A lone lysine stands out among the threonines, tyrosines and other mostly small residues that make up this site on a spore coat protein U domain-containing protein from Lysobacter. The site lies mainly on strands, with loops at its edges, and the binder designed against it was a nanobody of 115 residues. All structures and binding changes described here were predicted by a computational model, and none was observed in an experiment.

Target sequence: MNRFALSSSSAALTLAIAVALGAAPQAAHANYKTSTGSACLAYGNSTTPDELLYLVNGIRPRYDTDEYILCNFVVDSENGWYNAANSATLSMYFKAGNIDAPVTCTATAGSAYMYGVLTYSAAQTIPATLSSTLTMSGMTSPGSYSWAPFNVNCKLPAKATLARMVLNELGPV

Starting nanobody: QVQLQESGGGLVQAGGSLRLSCAASGSSVSTYFITWYRQAPGKQREWVATMTPDGSINYASSVEGRFTLSRDNAKNTVYLQMNSLKPEDTAVYYCNLHFPRDDYWGQGTQVTVSS

Structure prediction before any mutation:
Amino acid sequence: MNRFALSSSSAALTLAIAVALGAAPQAAHANYKTSTGSACLAYGNSTTPDELLYLVNGIRPRYDTDEYILCNFVVDSENGWYNAANSATLSMYFKAGNIDAPVTCTATAGSAYMYGVLTYSAAQTIPATLSSTLTMSGMTSPGSYSWAPFNVNCKLPAKATLARMVLNELGPV
Amino acid sequence: QVQLQESGGGLVQAGGSLRLSCAASGSSVSTYFITWYRQAPGKQREWVATMTPDGSINYASSVEGRFTLSRDNAKNTVYLQMNSLKPEDTAVYYCNLHFPRDDYWGQGTQVTVSS
Repeated sequence: MNRFALSSSSAALTLAIAVALGAAPQAAHANYKTSTGSACLAYGNSTTPDELLYLVNGIRPRYDTDEYILCNFVVDSENGWYNAANSATLSMYFKAGNIDAPVTCTATAGSAYMYGVLTYSAAQTIPATLSSTLTMSGMTSPGSYSWAPFNVNCKLPAKATLARMVLNELGPV
Repeated sequence: QVQLQESGGGLVQAGGSLRLSCAASGSSVSTYFITWYRQAPGKQREWVATMTPDGSINYASSVEGRFTLSRDNAKNTVYLQMNSLKPEDTAVYYCNLHFPRDDYWGQGTQVTVSS
């Protein structure tokens, strides 16, 4: 009487269960990081201490002038932003001013002191009465290393508020 | 230093067309955000159109479909083609270049649209 066939069936079942239980860990995912515009700094010659109004959840020009802001981001992509499938998307959410106005932004990915930088420019209309979103997609950075620095500078039009920023890193994190 | 020279303004009948030019010297227009503004007497300055360094363009809703912003990098010149002009388009038109916080302005060119 051979017990070996029963043992073979038990070993095969055990292996199949282990494979099935381990089958799901490699799903692609997006990594969203959010922050408010109040985390941005005054940038350049827009920089008397009272030119910007820092709100609990946003930043806007205090007076009827356009102001420059600089926003920095936490980046934690494990493999960096090296191609379209492993890139980043930035969405910046603006609340209306009292006239149609443009916001213009330049993102800088990377470091001049490591592997250099890439820049991405975008403009968006902020309608007089409506919220608007400026989006930069498919951003990569130089080099093969993860955690390249990322920042955005913007000319923020008078009376418009930068409320929220969402950085979506499309690779493994 | 960057210098801007605007031209092409004038008097035109409603429904007509004009092309404004903004010739730049001292740096390439392709490195800047390029914006046209306009200002009618007694009114606030109004945004018209913006081009990014990469060439993407946004228009104010009041001019979209009628105005076309373009540039010629070889001539270092920016153009605003204005079609189907209305009396409401009457203003001094200004060319602006900026990046990141360097702001350069032309002196303006008058556009008058008669009914």

Residues are numbered sequentially along each chain, without an antibody numbering scheme. At the start, the binder's Phe33 in CDR1 lay against the target's Thr104, Cys105 and Ser121, and CDR2 met the strand from Ser121 to Ala123. The framework residues Trp47 and Ser61 reached the region around the target's Asp100, while CDR3 spanned the target's Tyr43, Tyr68, Thr104, Thr106 and that lysine, Lys155. Each round changed the best design so far, called the reference, and was judged against it.

The first round made the change P100Y in CDR3, and the variant's predicted bond with the target was stronger than that of the starting design. The binder's proline had touched only the target's Tyr43. Tyrosine kept that contact, extended to Thr106 and Asn153, and formed a hydrogen bond with Thr108. A broad ring with a polar tip plausibly suited this patch of short polar side chains. The binder's Ser61 lost its hydrogen bond to the target's Asp100, but the balance was favorable and the variant became the reference.

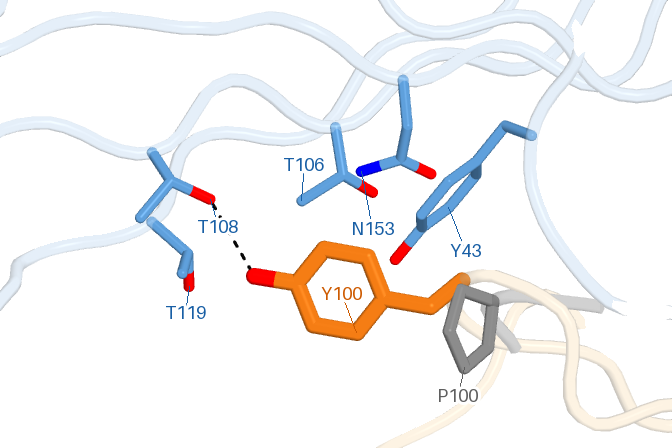
P100Y beside the target's Tyr43, Thr106, Thr108 and Asn153, with the old side chain in gray, the new one in orange and target residues in blue. These views use one predicted model apiece and draw its polar contacts as dashes; the text counts only contacts that most of the models share.

Next came P53N in CDR2. According to the prediction, this variant bound far worse than the reference. Pro53 had rested against the target's Ser121, and with asparagine the model could not place the binder reliably. Proline restricts the backbone, so it may have held the loop in shape, although no new contacts were available to test that idea. Pro53 stayed.

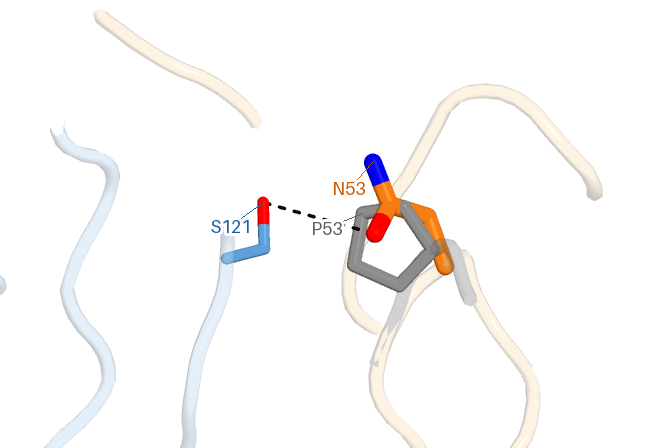
P53N next to the target's Ser121.

F99L, a change in the binder's CDR3, left predicted binding about where it was. Phenylalanine had packed against the target's Thr106, which the smaller leucine only grazed, and the binder's neighboring Tyr100 lost its hydrogen bond to Thr108. The contacts did not explain why these losses cost so little. With nothing gained, the reference kept Phe99.

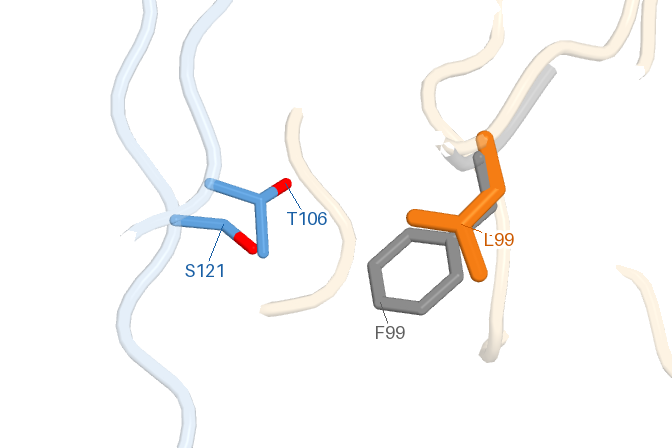
F99L with the target's Thr106 and Ser121.

For D103E, also in CDR3, the model expected binding to rise. Aspartate had made a hydrogen bond to the target's Tyr68 and a salt bridge with Lys155, and glutamate made the same ones. Elsewhere, the binder's Phe33 gained contact with the target's Ala122, and its Arg101 with Tyr43. The extra methylene may have let the acid reach its partners while the rest of the binder settled more closely. Glu103 was carried forward.

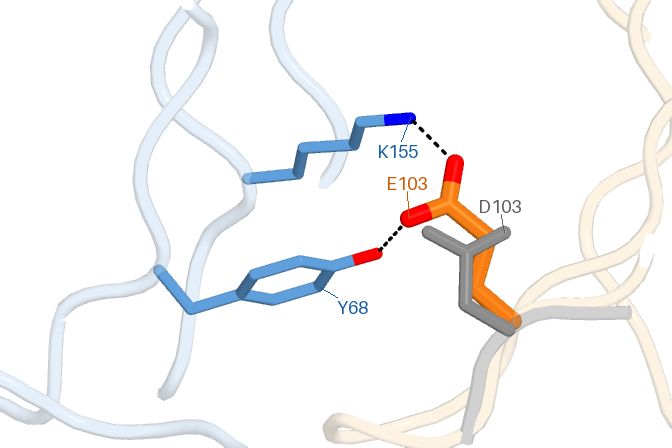
D103E with the target's Tyr68 and Lys155.

What R101S did to predicted binding was weaken it greatly. This CDR3 arginine had lain along Tyr43 and Gly44 in a loop of the target, and the serine variant had no dependable docked position. Arginine offers a long aliphatic stem and a flat, charged end that can lie against an aromatic ring, and serine probably could replace neither. The change was dropped.

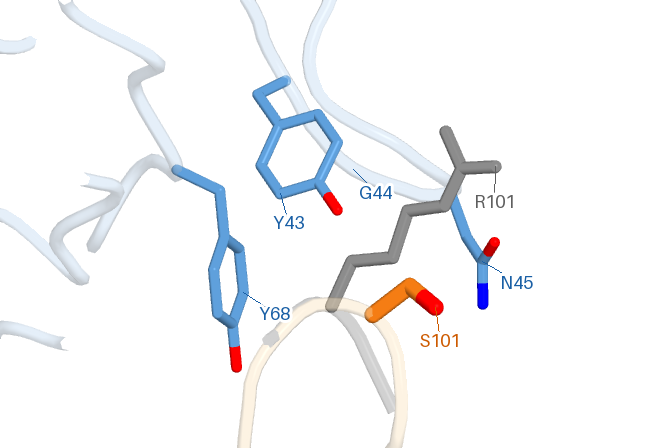
R101S, laid onto the earlier design's pose, near the target's Tyr43, Gly44, Asn45 and Tyr68.

In the H98Q variant, altered near the start of CDR3, the computed bond with the target was weaker than in the reference. Histidine had packed against the target's Tyr68, Thr104 and Lys155 and hydrogen-bonded to Thr104. Glutamine preserved the hydrogen bond and the contacts with Tyr68 and Lys155, but no longer packed against the threonine. This suggested that the ring's shape contributed something beyond its polarity, and His98 was retained.

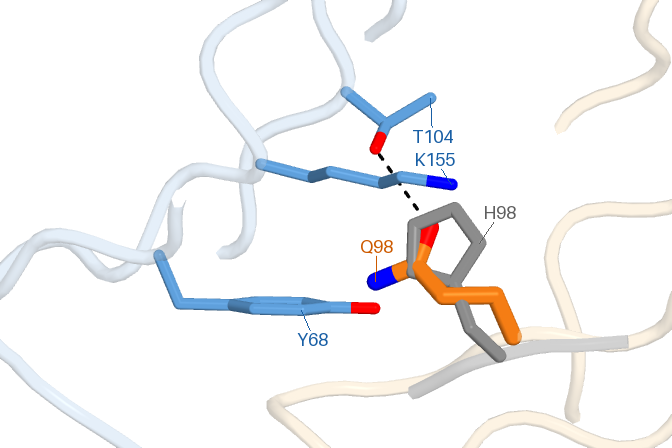
H98Q among the target's Tyr68, Thr104 and Lys155.

The following round tried R101P in CDR3. By the model's account, it bound far worse than the reference. In place of arginine's contacts with the target's Tyr43 and Gly44, there was again no trustworthy arrangement of the complex. Proline could have distorted the loop, but since serine had fared similarly, the loss of arginine's side chain was the simpler inference. The reference was unchanged.

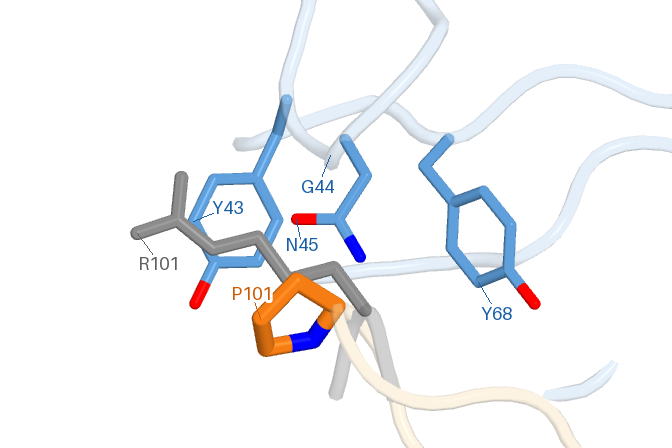
R101P, superimposed on the earlier design's pose, with the target's Tyr43, Gly44, Asn45 and Tyr68.

F33I, in the binder's CDR1, sharply weakened predicted binding. Phenylalanine had covered the target's Thr104, Cys105, Ser121 and Ala122, bridging two strands. With isoleucine, the binder's placement became uncertain. Isoleucine is hydrophobic too, but it is shorter and branches close to the backbone, so it probably could not cover the same surface as a flat ring. It was not adopted.

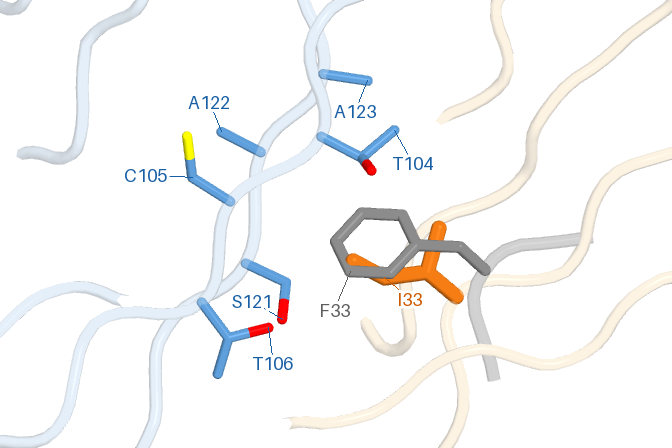
F33I against the target's Thr104 to Thr106 and Ser121 to Ala123.

For F33Q, at the same CDR1 position, the model expected binding to fall steeply. The ring's packing across those two target strands gave way to a complex that could not be modelled with confidence. Glutamine can hydrogen-bond with serine and threonine, yet the result suggested that this patch was better served by an aromatic face than by a flexible amide. Phe33 remained.

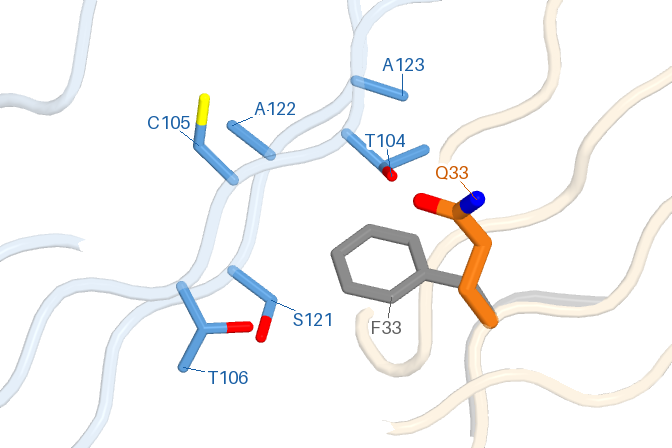
F33Q, placed on the earlier design's pose, with the target's Thr104 to Thr106 and Ser121 to Ala123.

The effect of Y100R in CDR3 was to weaken predicted binding by a wide margin. Like tyrosine, arginine touched the target's Tyr43 and Asn153 and hydrogen-bonded to Thr108, but it lost the packing on Thr106. The earlier proline had also lacked that contact, which pointed to the value of the ring. So small a difference did not fully explain the drop, and a second positive charge beside the binder's Arg101 may have added to it. Tyr100 was kept.

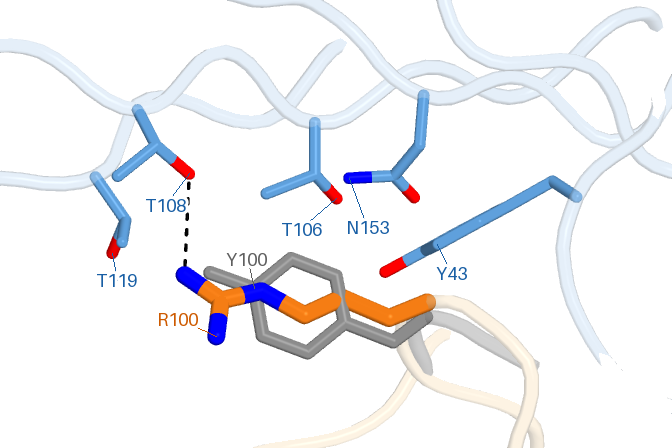
Y100R with the target's Tyr43, Thr106, Thr108 and Asn153.

T52A and N58I were then made together in CDR2, and the variant's modelled bond with the target was stronger than the reference's. Threonine had packed against the target's Ala122 and Ala123, whereas alanine only brushed Ala123. At the binder's position 58, asparagine's hydrogen bond to the target's Thr125 was exchanged for isoleucine's packing on Pro102, Ala123 and Gln124. The binder's Phe33 also reached Ala123. A nonpolar side chain plausibly suited the proline and alanine there, and the smaller residue 52 may have made room, but neither change was tested alone. Both entered the new reference.

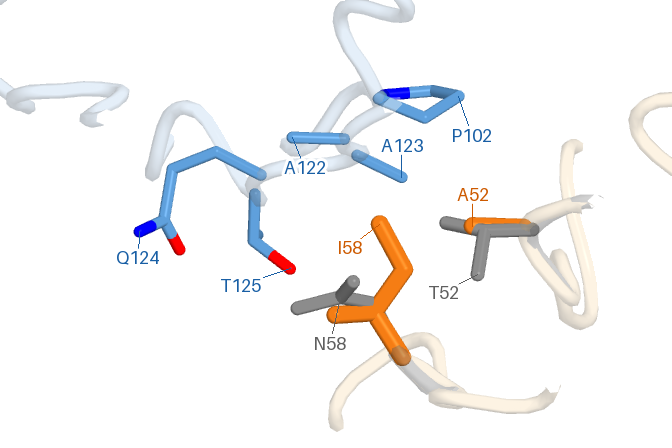
T52A and N58I with the target's Pro102 and Ala122 to Thr125.

Another round made R101Y in CDR3. According to the prediction, the variant bound far worse than the reference, in which arginine now packed against the target's Tyr43 and Tyr68. Tyrosine left the model without a convincing binding position. Because a large ring did no better than the small replacements, bulk alone seemed insufficient, and arginine's reach, flexibility or charge probably mattered. Arg101 stayed.

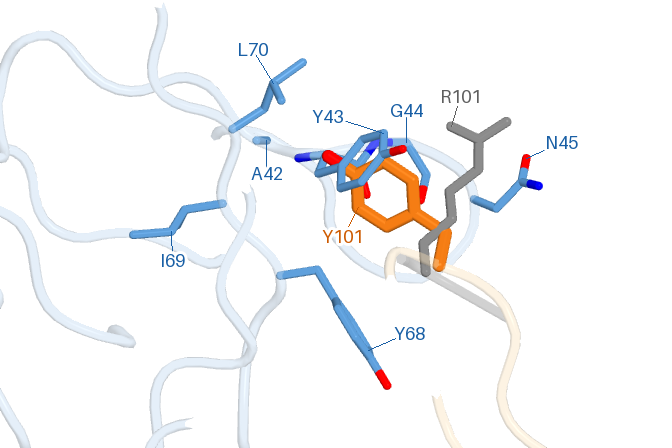
R101Y, laid onto the earlier design's pose, with the target's Ala42 to Asn45, Tyr68 and Leu70.

F33L in CDR1, paired with D54Y in CDR2, greatly weakened predicted binding. Leucine kept phenylalanine's contacts with the target's Thr104 and Ser121 but gave up Cys105, Ala122 and Ala123. Asp54 had only skimmed the target's Ser121, and tyrosine found no lasting partner. The binder's Ala52 picked up Ala122 and its Phe99 picked up Thr119, while its Tyr100 lost Tyr43. The shrunken coverage at position 33 agreed with the earlier rounds there, though D54Y could have shared the blame. Neither change was kept.

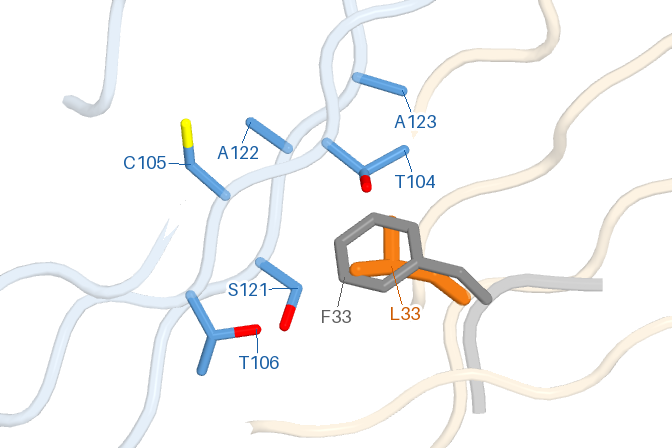
F33L with the target's Thr104 to Thr106 and Ser121 to Ala123.

For I58T in CDR2 together with F99L in CDR3, the model expected a large fall in binding. Threonine traded isoleucine's packing on the target's Pro102, Ala123 and Gln124 for a hydrogen bond to Thr125, much like the original asparagine's. Leucine again hardly reached Thr106, which phenylalanine had packed against. The binder also lost hydrogen bonds from Tyr37 to Lys155 and from Tyr100 to Thr108, along with His98's packing on Tyr68. F99L alone had been about neutral, which cast suspicion on I58T, but that was in an earlier reference and the two changes may have compounded each other. Both were set aside.

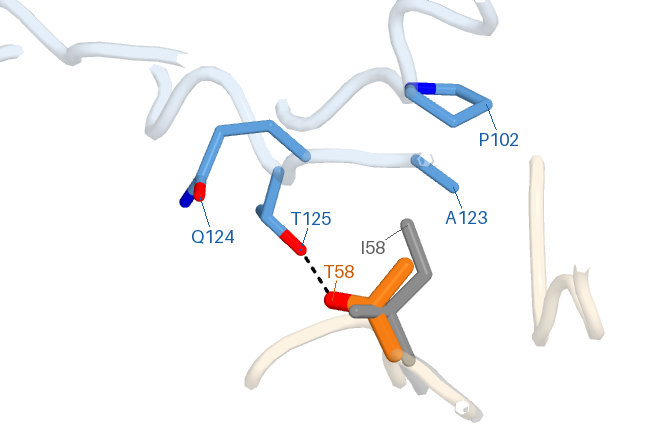
I58T with the target's Pro102, Ala123, Gln124 and Thr125.

What I58T in CDR2 and R101Y in CDR3 jointly did to predicted binding was weaken it severely. Isoleucine had packed on the target's Pro102, Ala123 and Gln124, and arginine on Tyr43 and Tyr68, but the variant could not be docked with any certainty. R101Y had already had this effect alone, so the round revealed little about position 58. The reference stood.

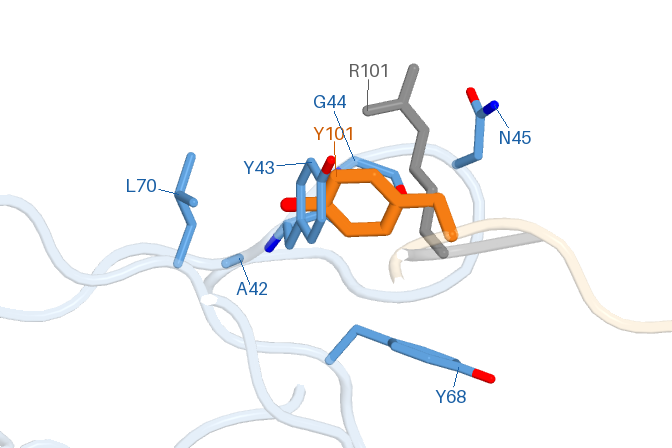
R101Y, superimposed on the earlier design's pose, near the target's Ala42 to Asn45, Tyr68 and Leu70.

The best design overall carried T52A, N58I, P100Y and D103E. It was predicted to bind far better than the start, with a confidently modelled interface.

Final nanobody: QVQLQESGGGLVQAGGSLRLSCAASGSSVSTYFITWYRQAPGKQREWVATMAPDGSIIYASSVEGRFTLSRDNAKNTVYLQMNSLKPEDTAVYYCNLHFYRDEYWGQGTQVTVSS

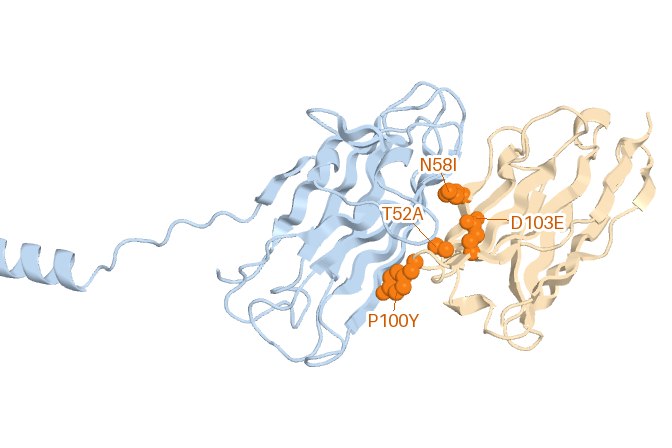
The whole final complex, with the target in pale blue, the binder in pale orange and the side chains that differ from the start as orange spheres.

Taken together, the predictions favored aromatic rings over this target's small side chains: the binder's Phe33 across Thr104, Cys105 and Ser121 to Ala123, and its Tyr100 against Tyr43, Thr106 and Asn153, with a hydrogen bond to Thr108. Around the target's Tyr68 and Lys155, they favored the binder's His98 and an acid at 103, preferably glutamate, with Arg101 lying against Tyr43 and Tyr68. In CDR2 they favored Pro53 by the target's Ser121, and the pairing of a small Ala52 with a nonpolar Ile58 near Pro102 and Ala123. The binder's Tyr37, Trp47 and Ser61 also contacted the target in the final model but were never varied, and position 99 tolerated leucine as a single change. The predictions argued against aliphatic or amide side chains at 33, asparagine at 53, glutamine at 98, arginine at 100, any of the replacements tried for Arg101 and, less certainly, a return to a polar residue at 58.